Mutating a minibinder against a DUF4375 domain-containing protein

The starting design is a 70-residue minibinder that lays its first and third helices against a helical surface of its target, a DUF4375 domain-containing protein from a Marinilabiliales bacterium. Nothing here comes from an assay: all structures and effects on binding are a model's predictions.

Target sequence: MKYFFSLLMFAFVFTGYAQTVDDAIDWNDQIVTTQTVMLTFEDALVEVLAEGMPGGIVDIVYESYINYIDYSIKYYKAEDPFDSQDIFRKAILDLLADFKKIAETEYAELVELNNKPIEDLTDDDFERWDYLANRLDELEIESNADFLEAQQAFADQYGFSLGD

Starting binder sequence: MRFKSSGKDSKELRDLAKFMIYLMLAIKQAKDEEELEEAIEELKEILKERGVDEDFAEFFIDFFKEFVKD

This is the structural model for those sequences.
Amino acid sequence: MKYFFSLLMFAFVFTGYAQTVDDAIDWNDQIVTTQTVMLTFEDALVEVLAEGMPGGIVDIVYESYINYIDYSIKYYKAEDPFDSQDIFRKAILDLLADFKKIAETEYAELVELNNKPIEDLTDDDFERWDYLANRLDELEIESNADFLEAQQAFADQYGFSLGD
Amino acid sequence: MRFKSSGKDSKELRDLAKFMIYLMLAIKQAKDEEELEEAIEELKEILKERGVDEDFAEFFIDFFKEFVKD
């Protein structure tokens, strides 16, 4: 009986492996950089769409955004979990998946509308454009909020501050 | 709600990200292999100078190479 309790405490220690606070800060910085660069690709796409840039330029910016998201998904899927909970790796993967869906649906349609010859544009096309453009922010609200919540949980887990 | 690296100004990171993206797009459009090699070395130096996470820097350089080859 005594040795059985000792074995349980020993087994608990082996299952409690933890990274350092410095490791957690480095992981946070990597993931935040990935997300910031993704949002900057998105801003570039929004800018070229808003300016009505030539379809060749818009297509390159759109492809770079999609390819960056796909490369990032592949990268984080291949990464080892940071710890047993793996909070922030899961969060960036969920964020990337949500933004990919928006990129392949709403943004893809905006690109198609931008690339239509001007003589083919209808009043319905302009109404569709306005609907899609205004909906983008709505689609991202919950995903961004979930990501920030996961980031705060990760920072709390390791005891570092996110902007003090 | 702002996302933060540990102690880095988010504006600095966004400005760097814009540079990285515009450089990548310029190289893709030009399709000049000598300029690609120069851009990669310049990007490596800037990422090092700005203290960008080493794992992210490697990740983005590999993405940059893959994207511009298409």

Along the binder's first helix, L13, A17, I21, M24 and L25 cover a strip running from target T33 past V37 and F41 to I60. From the third helix, binder F59, F60 and F63 meet an aromatic patch made of target F41, Y68, Y71 and Y75, flanked by binder F56 and F67. Each candidate carries mutations in the binder and is compared with the parent sequence, the best design so far.

The first candidate changes F to Q at position 56, and predicted affinity rises. The phenylalanine lies against target T33, T34 and V37, whereas glutamine keeps only T33. Elsewhere, binder M20 gains target F41, binder K28 gains target I60, binder F60 trades target Y68 for T33, and binder I21 loses target T40. A flexible polar side chain may suit this threonine-lined spot and let the helices settle differently. This candidate becomes the parent sequence.

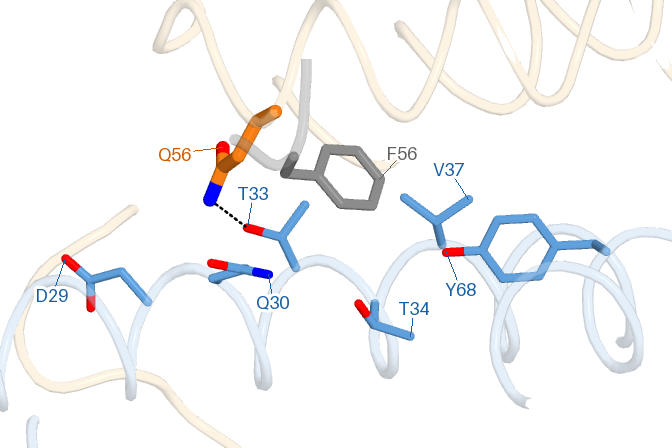
F to Q at position 56, with the old side chain in gray, the new in orange, and target residues including T33, T34 and V37 in blue. Throughout, dashed lines are the polar contacts of just the one model drawn; the text goes by what most predictions agree on, which may be fewer bonds.

With Q to T at position 56, the design ranks lower. Glutamine rests against target T33, but threonine only grazes it. The shorter, beta-branched side chain probably lacks the reach, and it is also less suited to a helix. Binder Q56 stays.

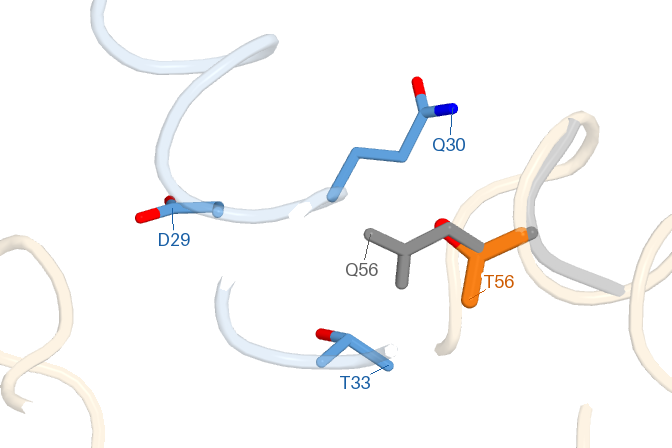
Q to T at position 56, beside target D29, Q30 and T33.

Pairing S to Q at position 6 with F to V at position 60 makes predicted affinity fall sharply. In the parent sequence, the loop residue S6 hydrogen-bonds to target D29, and binder F60 covers target T33 and V37. The candidate cannot be placed reliably on the target, so there are no new contacts to read. Valine may leave a hollow, or glutamine may be too long for the hydrogen bond.

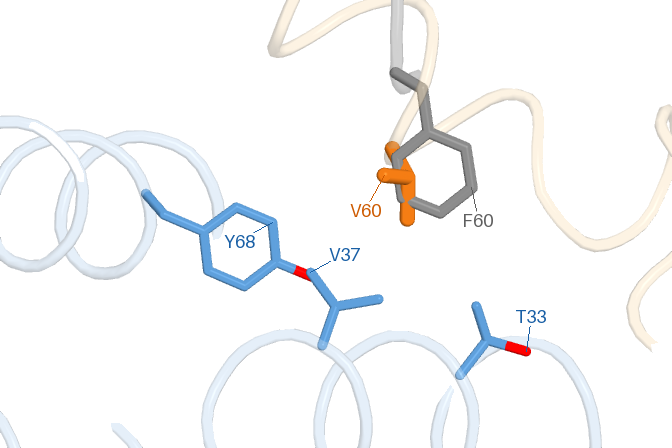
F to V at position 60, near target T33, V37 and Y68.

A single mutation, F to M at position 63, is far inferior by the score. The original ring sits among target F41, N67, Y68 and Y71, and with methionine the binding mode becomes uncertain. Since methionine is also hydrophobic, this pocket seems to need something more specific, probably a flat, rigid ring to fit against its own aromatic rings.

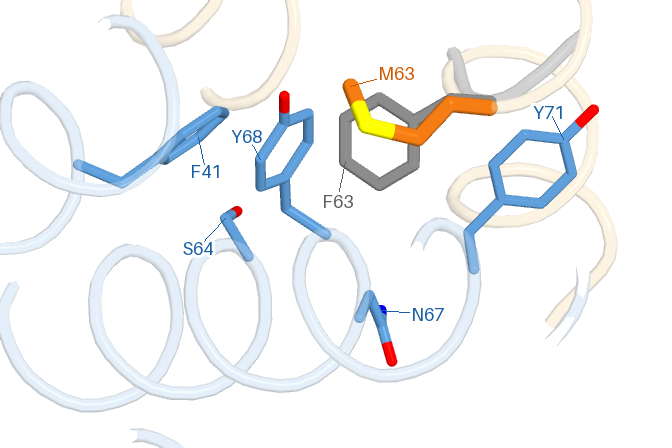
F to M at position 63, among target F41, N67, Y68 and Y71.

The next candidate combines R to K at position 2 with F to K at position 60 and ranks far lower. Binder R2 only brushes target L148 and Q152, while binder F60 sits firmly on target T33 and V37. No dependable complex emerges. Burying a charge against a valine is the likelier problem, although the two mutations are not separated here.

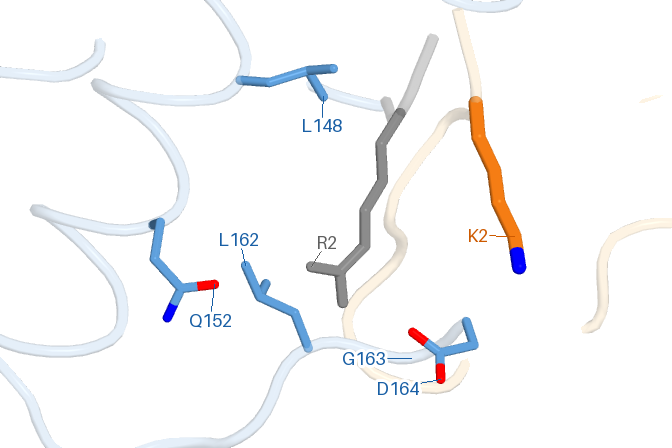
R to K at position 2, near target L148, Q152 and L162.

When S to T at position 6 accompanies F to I at position 59, predicted affinity falls steeply. At stake are the serine's hydrogen bond to target D29 and the ring's contacts with target Y68, Y71, S72 and Y75, and the model finds no convincing arrangement for the candidate. Both mutations keep the general chemical class but add a branch near the backbone, so shape may matter at either site.

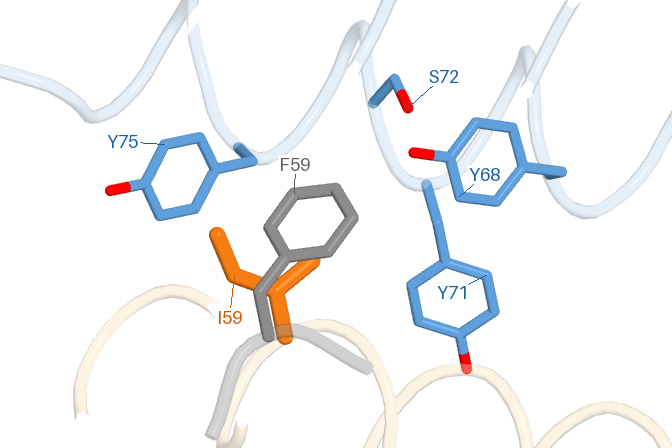
F to I at position 59, facing target Y68, Y71, S72 and Y75.

L to W at position 25, together with F to M at position 60, gives a design that is much inferior by the score. The leucine fits against target I60 and V61, and the phenylalanine against target T33 and V37. Where their replacements would sit is unresolved. Tryptophan could crowd the first site, and methionine could underfill the second.

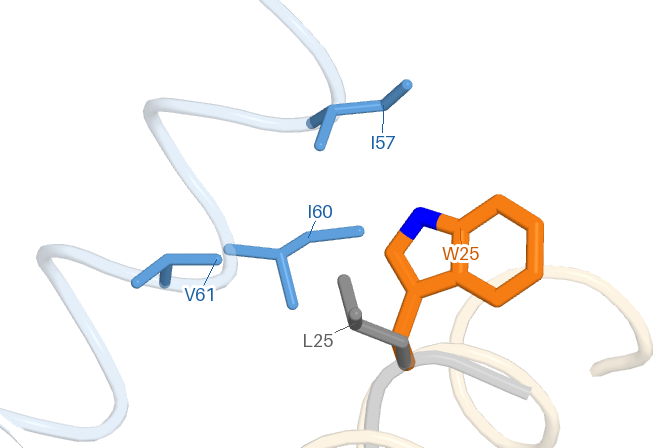
L to W at position 25, beside target I57, I60 and V61.

Two mutations in the N-terminal loop, S to I at position 5 and K to I at position 8, produce a candidate that ranks higher. Binder S5 has a backbone-to-backbone hydrogen bond with target G163. The isoleucine instead nestles against target I25 and F160 and makes a backbone hydrogen bond to target D29. Position 8 gives up a faint contact with target D29 and has no lasting partner. Binder R2 also picks up target L162 and G163, and binder L13 adds target V37. A new hydrophobic anchor at position 5 is a plausible reason, but the gain belongs to the pair, and both are carried forward.

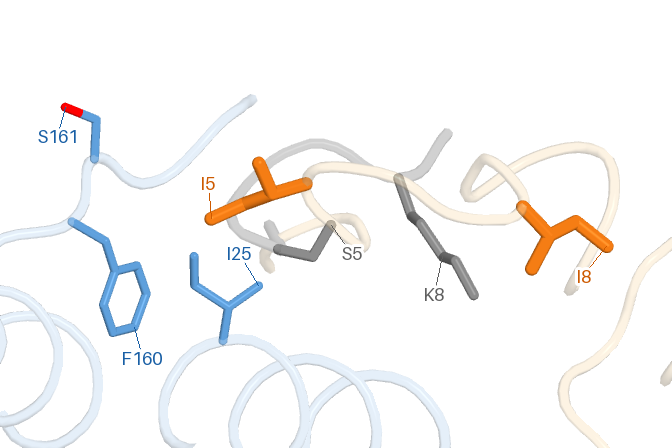
S to I at position 5 and K to I at position 8, with target I25, F160 and S161 and the old binder overlaid on the new pose.

Predicted affinity falls a long way with Q to R at position 29 plus E to K at position 66. Binder Q29 merely skims target I57 and I60, but binder E66 leans on target Y71 and forms a salt bridge with target K74. The candidate has no trustworthy placement. Reversing the charge would set one lysine beside another, which could explain the loss, though the arginine may contribute.

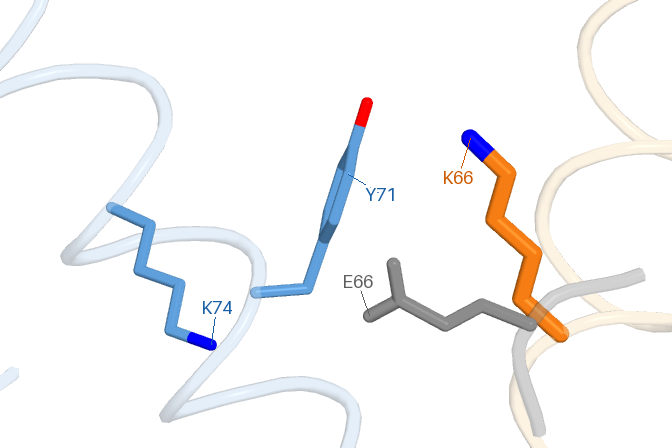
E to K at position 66, next to target Y71 and K74.

Another candidate joins I to L at position 21 with F to M at position 63, and it ranks much lower. Binder I21 contacts target T40, F41 and A44, while binder F63 fills the aromatic pocket that also includes target F41. The modelled complex is again uncertain. Methionine at position 63 was already damaging by itself, so this result says little about leucine at position 21.

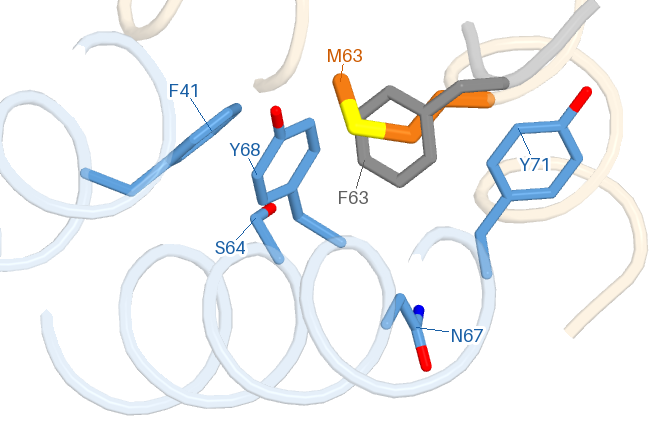
F to M at position 63, with target F41, S64, N67, Y68 and Y71.

The combination of I to V at position 5 and L to N at position 13 is far inferior by the score. Valine loses the contacts with target I25 and F160 and the backbone hydrogen bond to target D29, and only just reaches target Q35. Asparagine stays against target T33 and T36 and hydrogen-bonds to T33, but lacks the leucine's contact with target V37. The binder shifts, and its R2 leaves target L162 and G163. The new hydrogen bond apparently cannot make up for the lost hydrophobic packing.

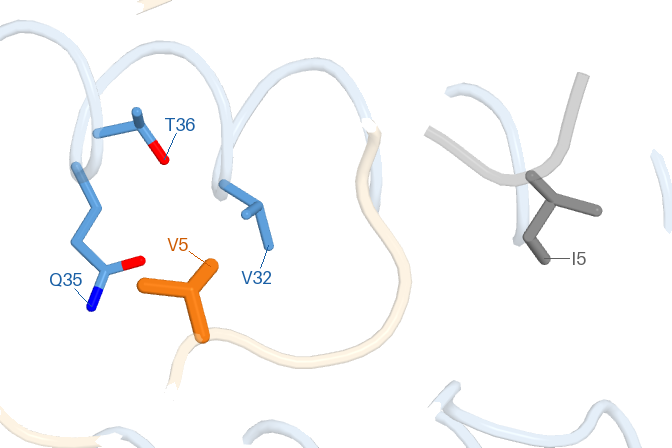
I to V at position 5, with target V32, Q35 and T36 and the old binder overlaid on the new pose.

Mutating L to V at position 25 and F to L at position 59 ranks the design far lower. In the parent sequence, L25 meets target I57, I60 and V61, and binder F59 lies among target Y68, Y71, S72 and Y75. Both replacements are smaller and might leave gaps, but the predicted complex is too doubtful to show which matters.

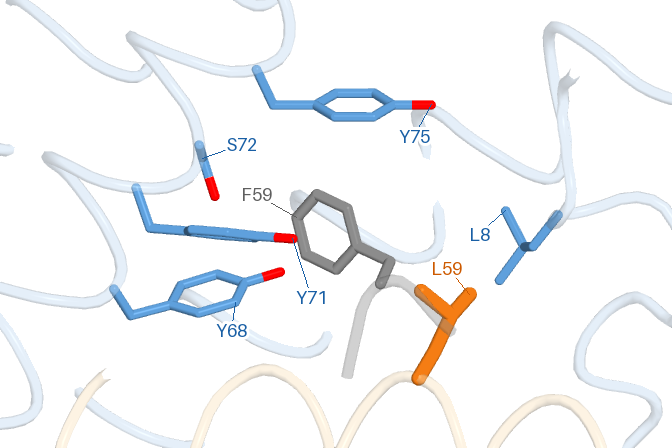
F to L at position 59, near target Y68, Y71, S72 and Y75.

With R to Y at position 2 and D to Q at position 70, predicted affinity rises. Tyrosine gives up the arginine's contacts with target L162 and G163 and only grazes target Q151. At the other end of the binder, glutamine turns a marginal contact with target N67 into a hydrogen bond, perhaps because its longer amide side chain can both donate and accept. Binder S6 also gains a backbone hydrogen bond to target D29. Neither mutation is tested alone, and both enter the parent sequence.

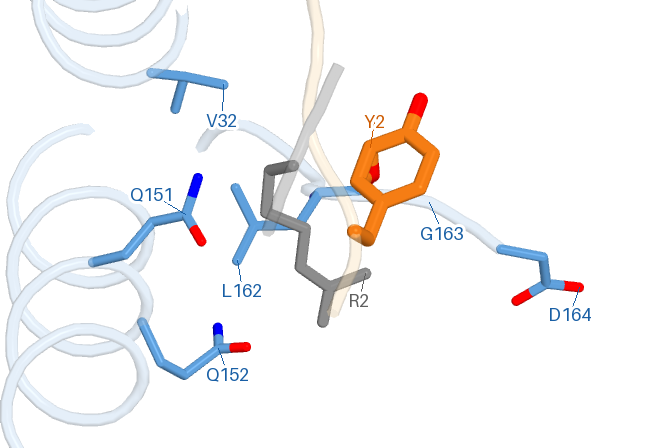
R to Y at position 2, near target Q151, L162 and G163.

A candidate bearing L to V at position 25 and R to K at position 50 ranks about level with the parent sequence. Valine keeps target I60 but loses target I57, and position 50, in the second helix, has no stable target contact either way. This tolerance suggests that leucine at position 59 caused the earlier loss when paired with the same valine, although the parent sequence has since changed. Neither mutation is kept.

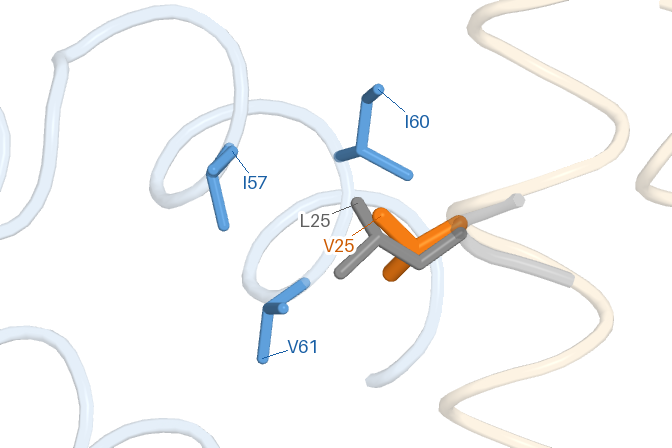
L to V at position 25, beside target I57, I60 and V61.

In the first helix, L to F at position 13 with A to G at position 17 makes predicted affinity fall heavily. Binder L13 spans target T33, T36 and V37, and binder A17 tucks against target V37 and T40. The model cannot settle the candidate on this surface. Phenylalanine may be too bulky, while glycine removes a contacting methyl group and tends to loosen helices.

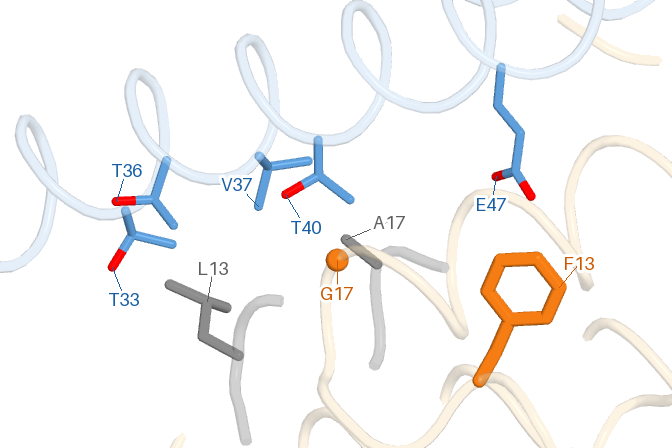
L to F at position 13 and A to G at position 17, overlaid on the parent's pose near target T33, T36, V37 and T40.

On its own, F to D at position 60 is much inferior by the score. The ring covers target T33 and V37, and with aspartate no credible binding mode remains. A short, charged side chain would lose that packing and be costly to bury. This isolates position 60 as sensitive, consistent with the paired candidates that put valine, lysine or methionine there.

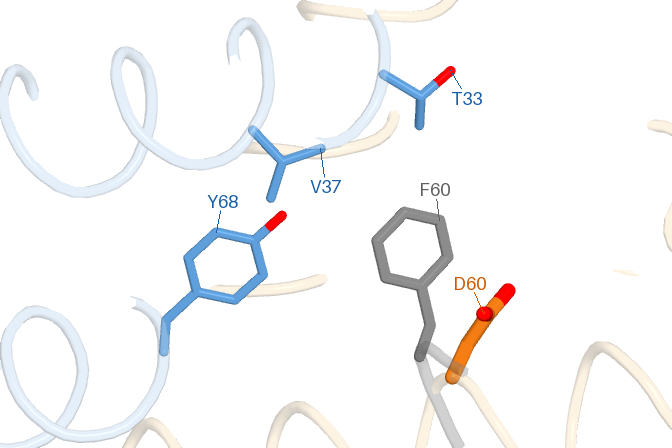
F to D at position 60, overlaid on the parent's pose near target T33, V37 and Y68.

Changing D to W at position 62 yields a design that ranks far lower. The aspartate, in the third helix, has only a glancing contact with target Y71, and the tryptophan candidate cannot be positioned with any certainty. The contacts do not explain so large a loss.

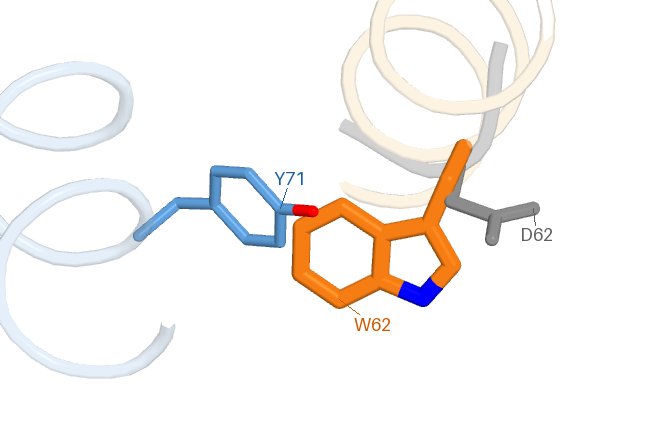
D to W at position 62, beside target Y71.

For L to I at position 13 combined with F to I at position 63, predicted affinity falls sharply. The original side chains engage target T33, T36 and V37 and the pocket around target Y68, respectively, and the new ones have no reliable placement. Isoleucine at position 63 lacks a ring, as methionine does, though altered branching at position 13 may also hurt.

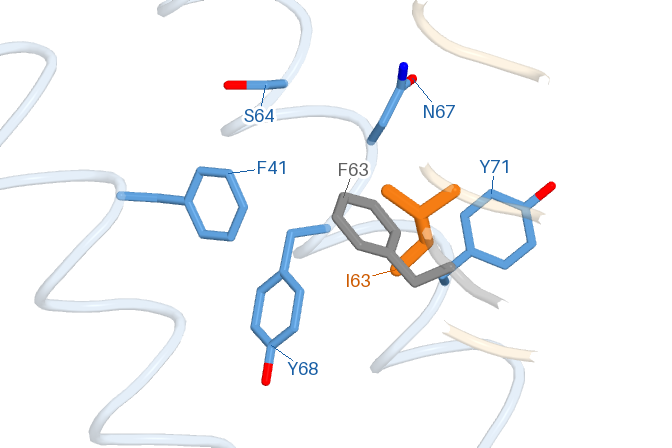
F to I at position 63, among target F41, N67, Y68 and Y71.

The loop mutation F to Y at position 3 leaves predicted affinity essentially unchanged. Phenylalanine lightly touches target V32 and Q151. Tyrosine lies against target Q151, L162 and G163, with backbone hydrogen bonds to target N28 and Q151. Added contacts need not improve a design, perhaps because polar groups on an exposed loop are already well served by water. The mutation is not kept.

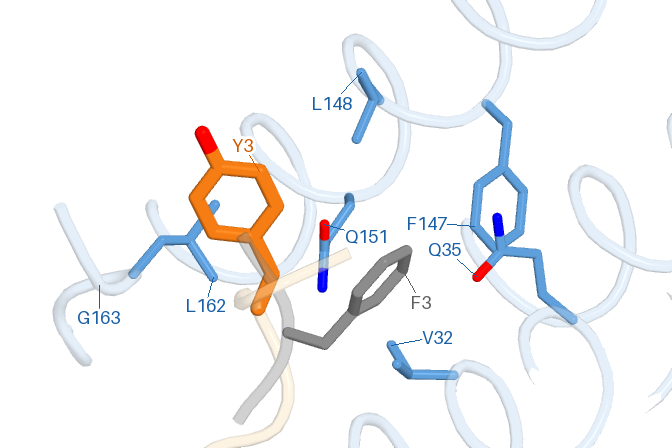
F to Y at position 3, near target V32, Q151, L162 and G163.

The best design overall carries R to Y at position 2, S to I at position 5, K to I at position 8, F to Q at position 56 and D to Q at position 70. It ranks far higher than the starting design, and its interface is predicted with confidence.

Final binder sequence: MYFKISGIDSKELRDLAKFMIYLMLAIKQAKDEEELEEAIEELKEILKERGVDEDQAEFFIDFFKEFVKQ

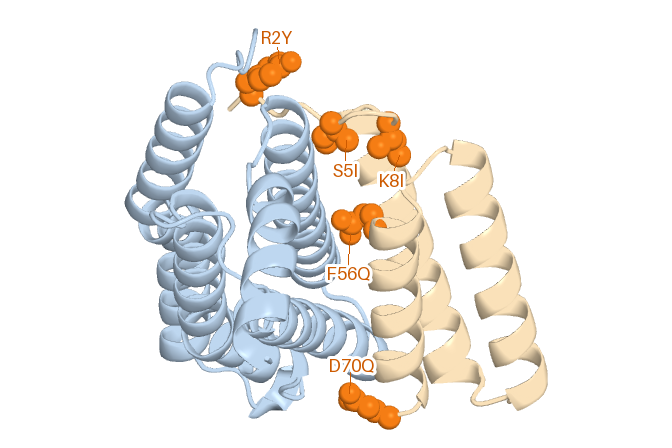
The whole final complex, with the target in pale blue, the binder in pale orange and the side chains that differ from the start as orange spheres.

Against this target, the predictions favor an aromatic face on the binder's third helix: F59 and F63 against the target's tyrosine patch, and binder F60 over target T33 and V37. Single mutations support this at positions 60 and 63, while the case for position 59 rests on pairs. On the first helix they favor keeping leucine at position 13 and alanine at position 17, also judged from pairs, whereas position 25 appears to accept leucine or valine. Binder M20, I21 and M24 surround target F41, and binder K28 and F67 reach target I60, though none of these is tested alone.

Around that core, the predictions favor polar partners: serine at position 6 for target D29, glutamine at position 56 for target T33, glutamate at position 66 for target K74, and glutamine at position 70 for target N67. They also favor the isoleucine pair at positions 5 and 8, although neither is among the final design's main contacts. The changes to avoid, by these predictions, are non-aromatic replacements at positions 59, 60 and 63, a charge at position 60, threonine at position 56, tryptophan at position 62, and probably a positive charge facing target K74.